Nanobody designs against a DUF3077 domain-containing protein

One helical glutamate stood out on the target, a DUF3077 domain-containing protein from Pseudomonadota: the starting nanobody cradled it in a run of backbone hydrogen bonds.

Target sequence: MNQTQRTPSKIFFIAPETDNRTLLEYACESLASANVMASDFARYLQGSQCNTMLGIQQSIMLGELAVNRVLDNLDPPA

Starting nanobody: QVQLQESGGGLVMTGGSLRLSCAVSGRTSTVKTVAWFRQAPGKEREFVSGMMLSLETTYSADSVKDRFTISRDKTKNTVYLQMNSLKPEDTAVYYCAARRRFSSDGYTSPDEYDYWGQGTQVTVSS

This is the structural model for those sequences.
Amino acid sequence: MNQTQRTPSKIFFIAPETDNRTLLEYACESLASANVMASDFARYLQGSQCNTMLGIQQSIMLGELAVNRVLDNLDPPA
Amino acid sequence: QVQLQESGGGLVMTGGSLRLSCAVSGRTSTVKTVAWFRQAPGKEREFVSGMMLSLETTYSADSVKDRFTISRDKTKNTVYLQMNSLKPEDTAVYYCAARRRFSSDGYTSPDEYDYWGQGTQVTVSS
């Protein structure tokens, strides 16, 4: 699978034998990517729309931070 | 623990192309993000393009996103920056940098990157 772009019409599969560390990396990367997009989009919003998008972004960031903590626990720093 | 080595820089005419390589060695499994930064004389390092390595999600600065493409050869632990339609303002030392995290916070900030290469000079002549 040579997929380097994210488009709305694509379908992704996770192989059944994928280990937990790899699954967490996928989740963390997906959350980080979503956070970047949310932050970029919020720059064009005003008032209550901006507040709602920033709230969504903060929820994504919390997920990203939690998964990063689990990954750190699995791969302790030097 | 992680070493980065850039190559592929040089002199090129306006409108030309170059491909930079960043070979990653050492404890490569700890590297989660690789990015390219550049620094022109008298200026601060600025983000160019980056890739988070598990799904190969990429992002680029607005000034280069239609001209530069970041890619990866997983079998060689090498990340590439294909630079097309080069302009004199692209002249800089290009640095490869690596980060141990998948994080959206500070992804364009040099201070958030753990490992750096020594840089490769790109010069675009008129």
């Amino acid at each position: 699978m040579n997929q380097t772009q994210r488009t709305p019409s694509k379908i992704f599969f996770i192989a059944p034998e994928t280990d937990n560390r790899t699954l967490l990396e996928y989740a963390c990367e997906s959350l980080a990517s979503a956070n970047v997009m949310a932050s970029d989009f919020a720059r064009y919003l005003q008032g209550s729309q901006c507040n709602t998008m920033l709230g969504i972004q903060q929820s994504i960031m919390l997920g990203e931070l939690a998964v990063n903590r689990v990954l750190d626990n699995l791969d302790p720093p030097a | 623990q992680v070493q980065l080595q850039e190559s592929g820089g040089g002199l090129v005419m306006t409108g030309g192309s170059l491909r930079l390589s960043c070979a990653v060695s050492g404890r490569t499994s700890t590297v989660k993000t690789v990015a390219w930064f550049r620094q022109a004389p008298g200026k601060e390092r600025e983000f160019v393009s980056g890739m988070m390595l598990s799904l190969e999600t990429t992002y680029s600065a607005d000034s280069v996103k239609d001209r530069f493409t970041i890619s990866r050869d997983k079998t060689k632990n090498t990340v590439y920056l294909q630079m097309n339609s080069l302009k004199p303002e692209d002249t800089a030392v290009y640095y490869c940098a690596a980060r141990r995290r998948f994080s959206s916070d500070g992804y364009t900030s040099p201070d958030e990157y753990d490992y750096w290469g020594q840089g490769t000079q790109v010069t675009v002549s008129s």

That glutamate was target E29, held by binder CDR2 residues S54 to T57 (numbering is sequential along each chain). From CDR3, F102 lay against target E25, C28, E29 and L71, while S104 hydrogen-bonded to target N35 and E64. All structures and binding effects here were computed, and none was measured at the bench. Each design was compared with its parent, the best design up to that point.

1. If the binder underwent L55E and R101S, its complex was predicted to form less readily. L55 had rested against target Y26 and E29, and R101 had formed a salt bridge with target D72. The variant could not be placed reliably, but both replacements made it more negative, which probably suited this acidic surface poorly.

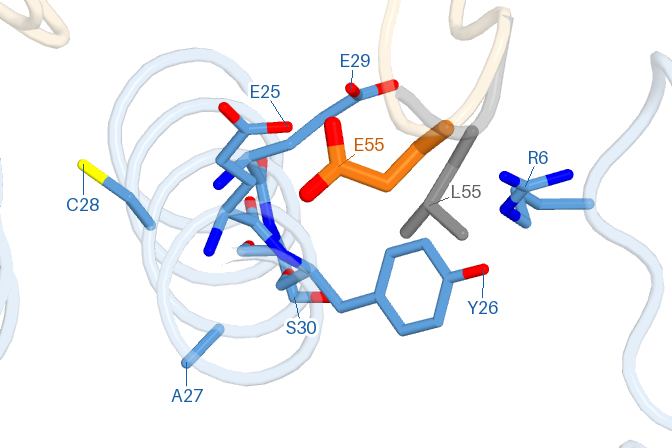
L55E overlaid on the parent's pose, with the old side chain in gray, the new one in orange and target residues, including Y26 and E29, in blue. Here and below, any dashes link polar atoms that lie close in one sampled model; a bond that most other predictions lack is treated as absent in the text.

2. Should the binder carry S54Y, F102L and S104W, its affinity was expected to fall. No dependable pose emerged. Leucine offered less surface than the F102 ring, while tryptophan lacked the small hydroxyl that S104 had presented to target N35 and E64. Tyrosine may also have crowded target Y26.

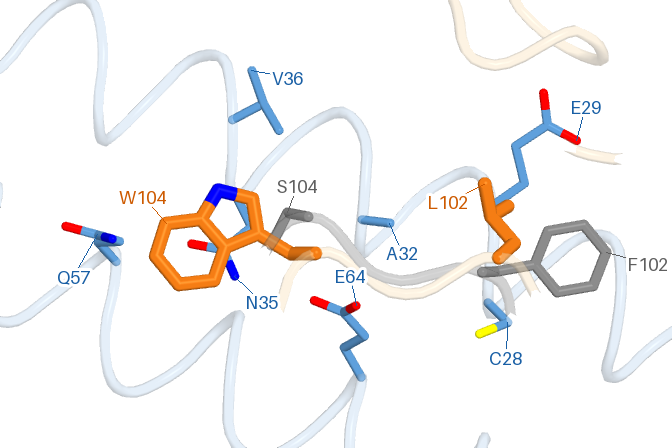
F102L and S104W near target C28, E29, N35 and E64.

3. With M52F and T57N, the binder was predicted to bind more avidly. F52 kept methionine's contacts with target E29, A32 and S33, perhaps covering them better with its rigid ring. N57 preserved the hydrogen bonds to E29 and leaned on S33. Elsewhere, binder D62 gained a salt bridge to target R43 and a hydrogen bond to target Y44. This design became the parent.

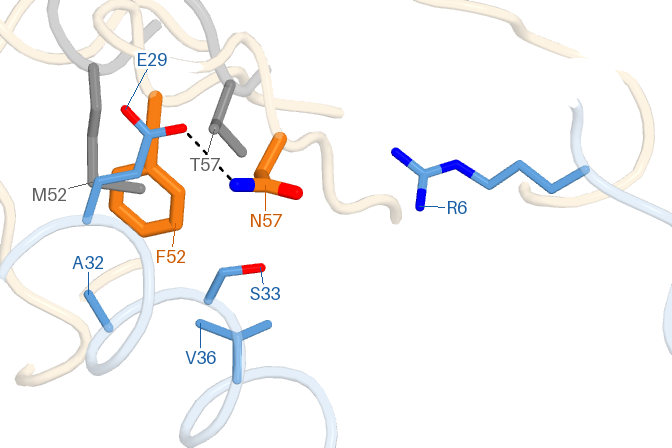
M52F and T57N beside target E29, A32 and S33.

4. The model said N57G, R101H and F102D greatly weakened the interface, and it settled on no pose. The replacements removed the amide bonded to target E29, the arginine paired with target D72 and the ring lying across target E25, C28 and E29. An aspartate among those glutamates would probably be repelled.

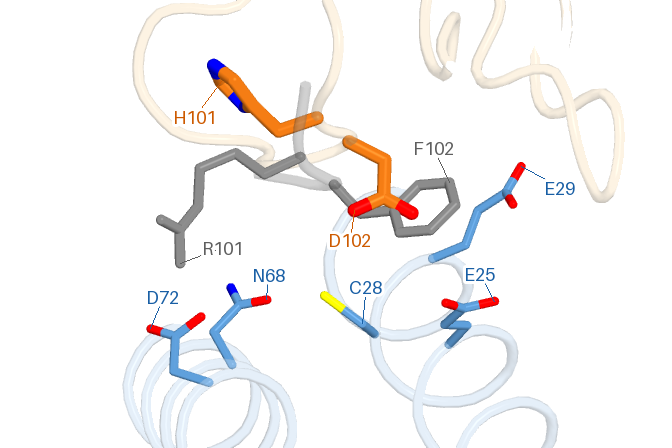
F102D and R101H with target E25, E29, N68 and D72.

5. If the binder took on N57T and Y59R, the complex was expected to form far less readily. Its geometry was uncertain. Threonine at 57 had bonded to target E29 in the starting design, so suspicion fell mainly on Y59R, which put a charge where tyrosine had covered the hydrophobic target V36.

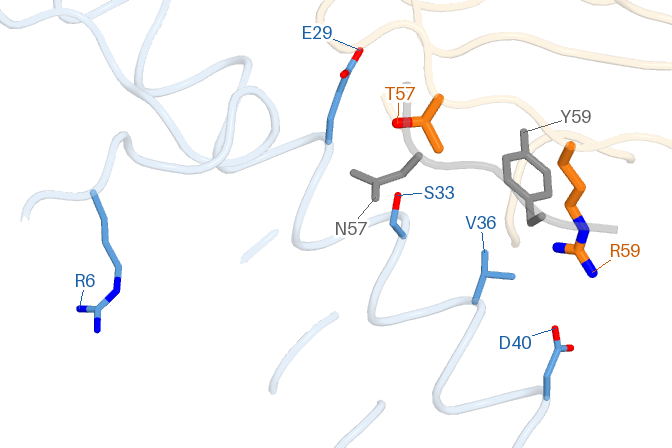
N57T and Y59R near target E29, S33, V36 and D40.

6. Should the binder bear L53S, T58V and S103G, its affinity was predicted to drop steeply. L53 had only grazed target E29, T58 had made no lasting contact, and S103 had hydrogen-bonded to target E64. These modest contacts hardly explained the drop. Altered loop shapes were possible, but there was no trustworthy pose to inspect.

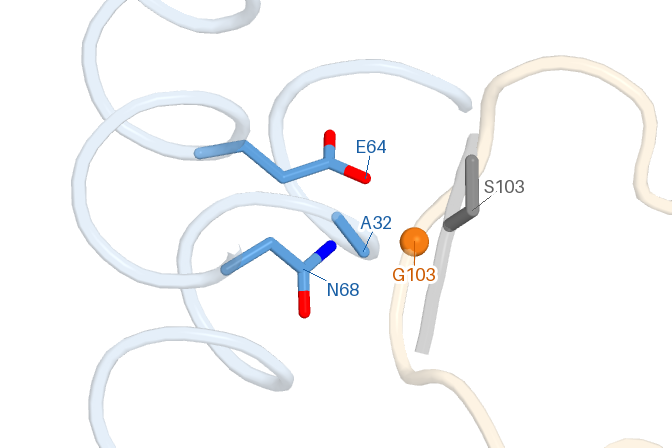
S103G with target A32, E64 and N68.

7. With S54A and D105T, the modelled binder bound far more avidly. A54 kept the backbone hydrogen bond to target E29 and touched target Y26, a contact the parent lacked. T105 only brushed target M61 and E64, but removing a negative charge near E64 may have eased repulsion. Their contributions could not be separated, and both passed into the new parent.

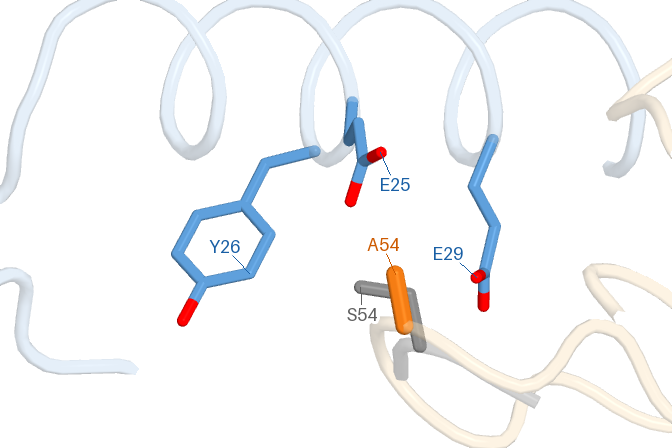
S54A beside target E25, Y26 and E29.

8. According to the model, F52M and A54L weakened the interface. Methionine lost the ring's reach to target V36, while leucine added contact with target E25. At target D40, a hydrogen bond from binder Y59 gave way to one from binder Y107. The ring may have fitted better at 52, or the larger residue at 54 may have shifted the loop.

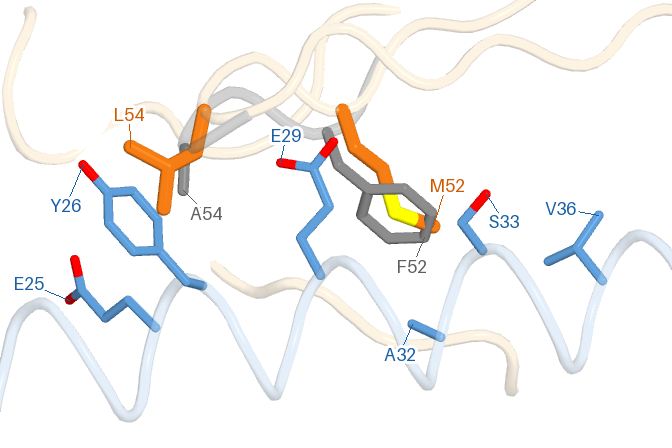
F52M and A54L near target E25, Y26, E29 and V36.

9. If the binder received L55I, E56R and N57D, its complex was predicted to form much less readily. All three positions had made backbone hydrogen bonds to target E29. With no reliable pose, the cause was conjectural: D57 could have repelled that glutamate, and the β-branched isoleucine could have distorted the loop around it.

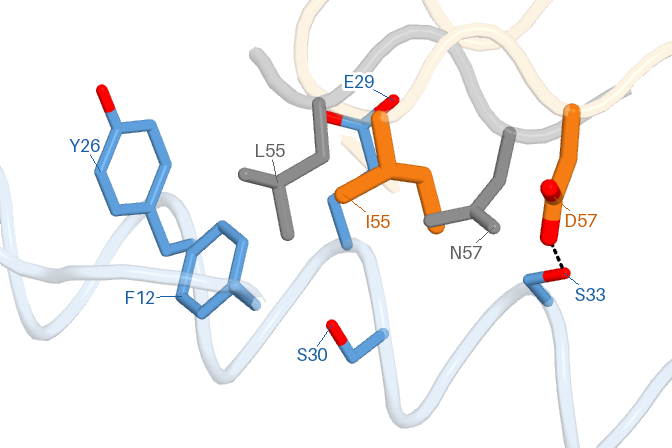
L55I and N57D with target Y26, E29, S30 and S33.

10. Should the binder carry E56G, R99G and R101K, its affinity was expected to rise. G56 kept the backbone bond to target E29 while shedding a nearby negative charge, a plausible benefit. K101 gave up the salt bridge to target D72 and lay against target N68, and position 99 made no stable contact before or after. Binder T30 gained contact with target D75 and P76, although F52 lost target S33 and V36, and A54 lost target Y26. This design became the parent.

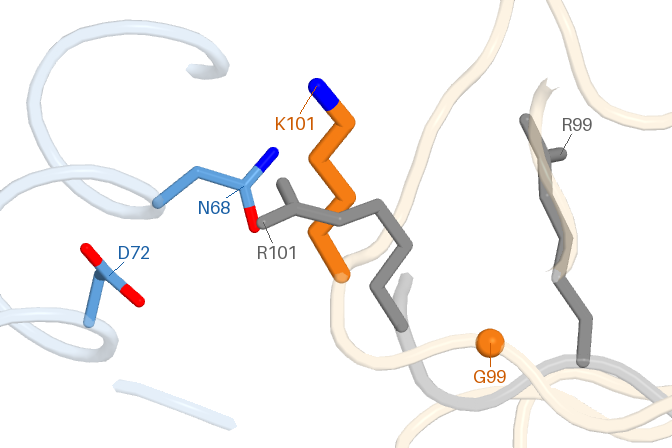
R101K and R99G with target N68 and D72.

11. With L53Q and Y107V, the binder was predicted to bind less avidly. Position 53 still skimmed target E29 and position 107 still met target V36, so the direct contacts explained little. The binder may have shifted: T30 left target D75 and P76, and K32 lost its close fit against target E25, although K101 gained a salt bridge to target D72.

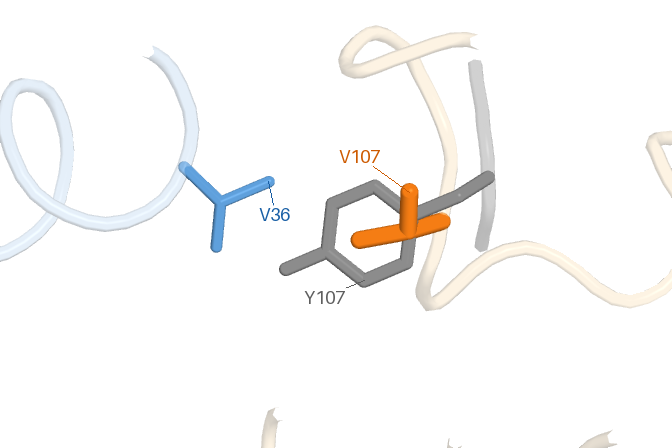
Y107V beside target V36.

12. The model said T30M and F52L weakened the interface severely. M30 no longer held target D75 and P76, and L52 retained target E29 but lost A32. Binder K32 also lost a salt bridge to D75. Methionine may have fitted poorly beside the target's C-terminal loop, and leucine may have covered the helix less well than a ring.

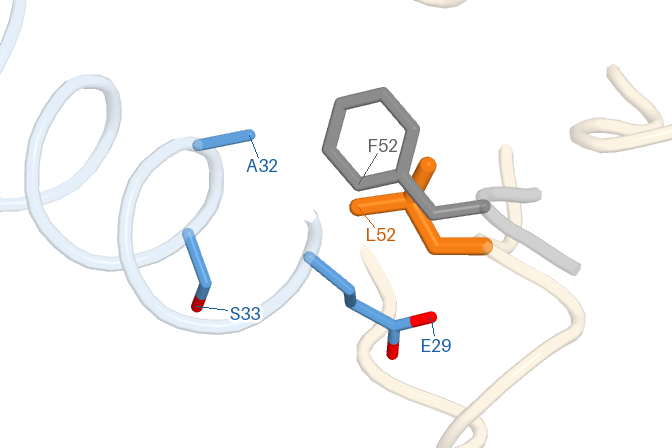
F52L against target E29, A32 and S33.

13. If the binder underwent T30R and F52D, the complex was expected to form far less readily. No convincing arrangement was found. Aspartate put a like charge where F52 had lain against target E29. Arginine might have complemented target D75, but any such benefit did not rescue the pair.

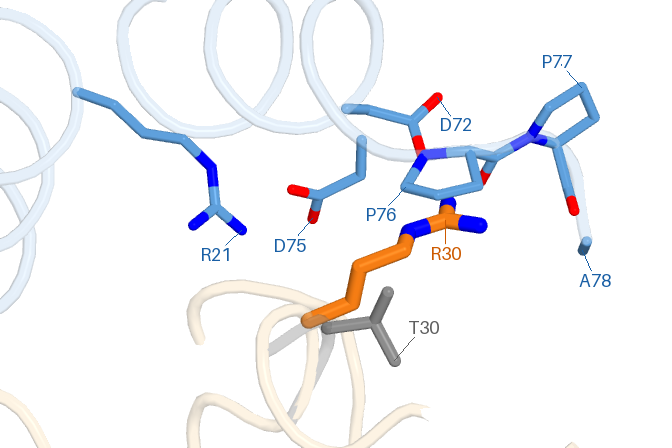
T30R overlaid on the parent's pose near target R21, D72, D75 and P76.

14. Should the binder bear F52Y, A54V and S104Y, its affinity was predicted to fall sharply. Y52 kept the ring's contacts, and V54 kept the backbone bond to target E29. Y104, however, lost serine's hydrogen bonds to target N35 and E64 and lay along target E64, L65 and N68 instead. That looked the likeliest cause, though binder T30 also came away from the target.

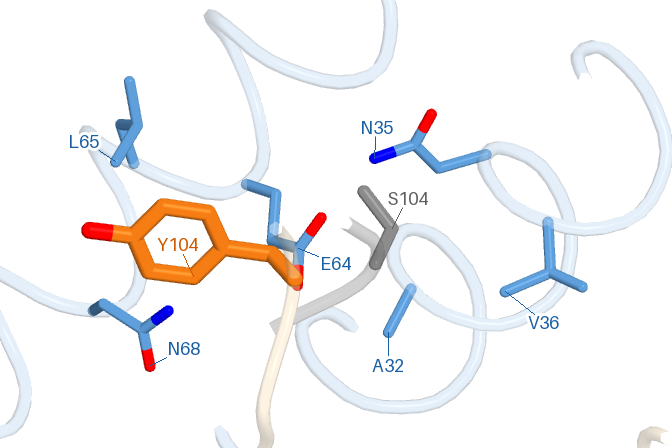
S104Y among target N35, E64, L65 and N68.

15. With G56V, S104G and Y107F, the binder was expected to bind much less avidly, and its placement was unresolved. Glycine at 104 removed the hydroxyl between target N35 and E64, and valine may have strained the turn around target E29. Phenylalanine, still offering a ring to target V36, seemed the mildest replacement.

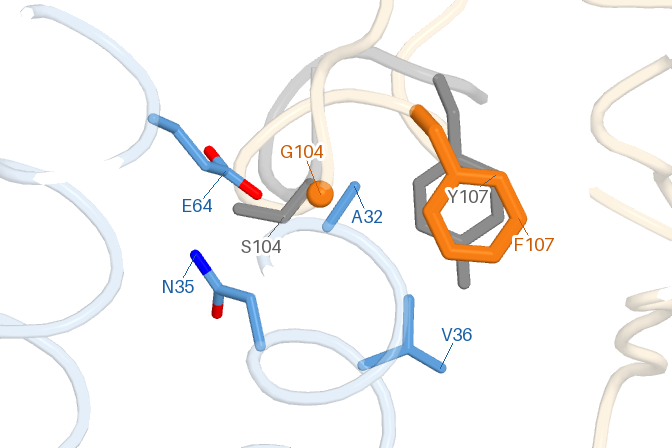
S104G and Y107F with target A32, N35, V36 and E64.

16. The model indicated that F52K, S103R and Y107L greatly weakened the interface, leaving no clear binding mode. The rings that had met target E29, A32 and V36 were gone, and a long arginine replaced a serine that had scarcely reached target E64. Added positive charge apparently could not substitute for fit, even on an acidic site.

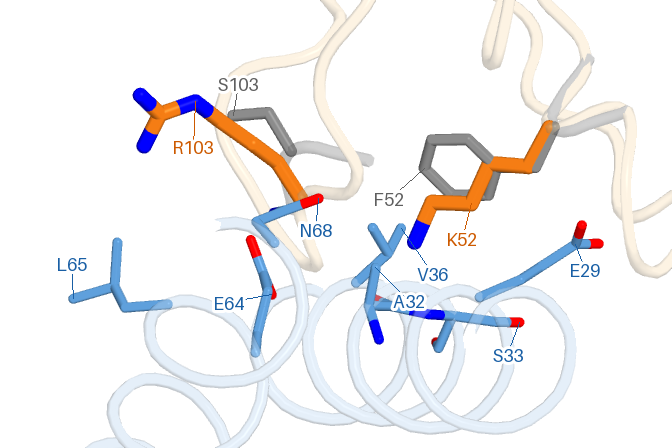
F52K and S103R overlaid on the parent's pose near target E29, A32, E64 and N68.

17. If the binder took on F52V and L55K, its complex was predicted to form far less readily. The pose was indeterminate. Valine was probably too short to span target E29 and A32 as F52 had, and lysine may have been a poor substitute for leucine against the ring of target Y26.

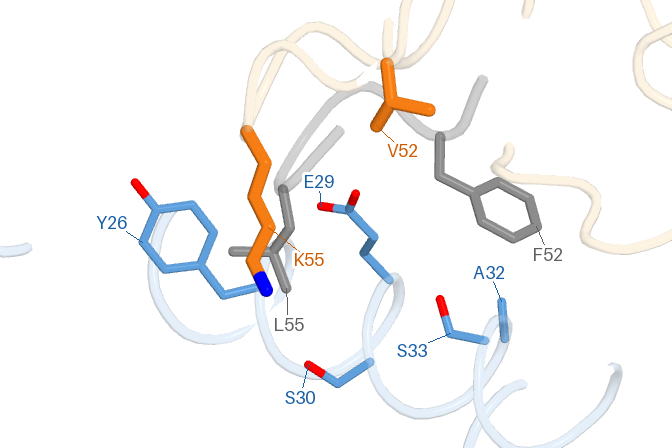
L55K and F52V beside target Y26, E29 and A32.

18. Should the binder carry F52Y, L55N and S103R, its affinity was expected to fall a long way. No credible pose resulted. Y52 had kept its contacts in design 14, which pointed tentatively to the loss of leucine against target Y26 or to arginine's bulk near target E64.

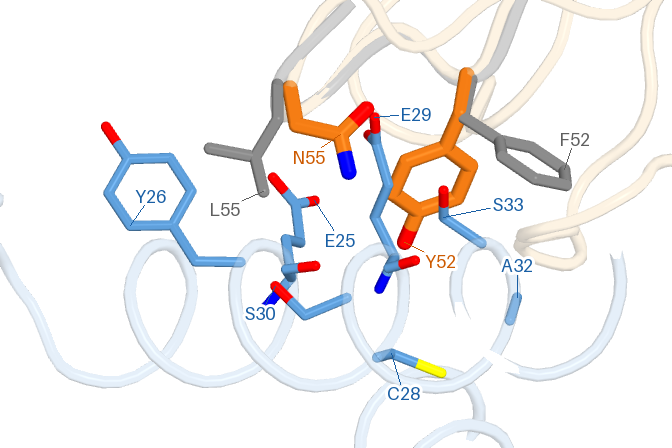
F52Y and L55N overlaid on the parent's pose with target Y26, E29, A32 and S33.

19. With F52Y and F102N, the binder was predicted to bind far less avidly and could not be positioned with confidence. A small polar asparagine seemed unlikely to cover target E25, C28, E29 and L71 as F102 had. Tyrosine may have contributed too, since every design containing Y52 fared badly.

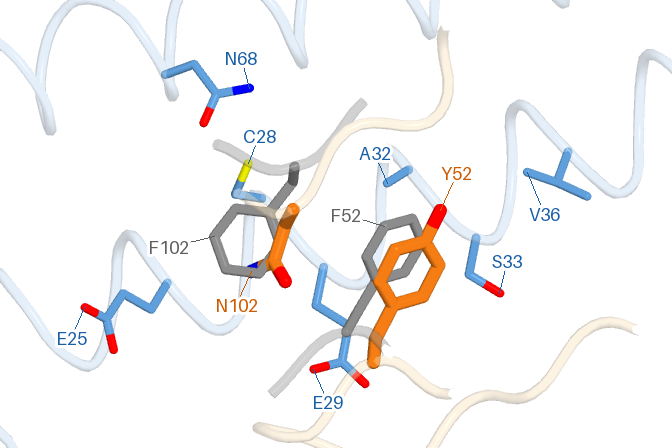
F102N and F52Y near target E25, C28, E29 and A32.

Design 10 was the best overall, carrying M52F, S54A, E56G, T57N, R99G, R101K and D105T. Its predicted binding was far better than that of the starting nanobody, and its interface was modelled with moderate confidence.

Final sequence: QVQLQESGGGLVMTGGSLRLSCAVSGRTSTVKTVAWFRQAPGKEREFVSGMFLALGNTYSADSVKDRFTISRDKTKNTVYLQMNSLKPEDTAVYYCAAGRKFSSTGYTSPDEYDYWGQGTQVTVSS

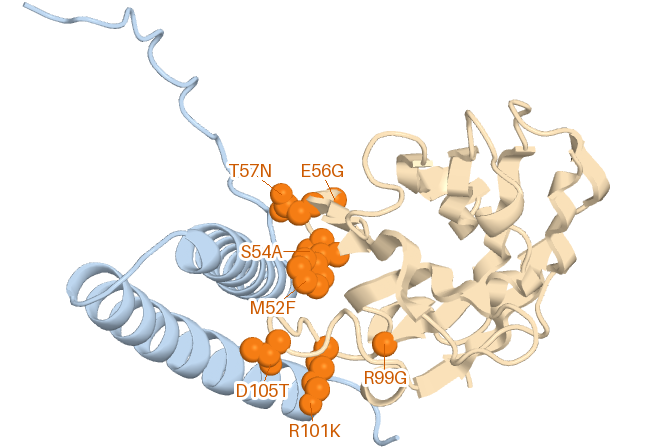
The final complex, with the target in pale blue, the binder in pale orange and the side chains that differ from the start as orange spheres.

Replacements always came in groups, so the preferences at single positions remained inferences. The predictions favored a CDR2 whose backbone at 54 to 57 gripped target E29, with a small alanine at 54, a hydrophobic leucine at 55 against target Y26, glycine at 56 and a neutral hydrogen-bonding asparagine at 57. They favored aromatic rings along the helix: binder F52 over target E29 and A32, F102 across target E25, C28, E29 and L71, and Y59 and Y107 on target V36. Small hydroxyl-bearing residues suited binder position 104, between target N35 and E64, and position 30, beside target D75 and P76.

The predictions disfavored designs that added acids near target E25 and E29, replaced those rings with smaller or charged groups, made binder position 55 polar, or enlarged or removed the side chain of binder S104. Both designs that improved on a parent by removing an acid used a compact neutral residue, whereas new lysines and arginines never rescued a design that had given up close-fitting side chains.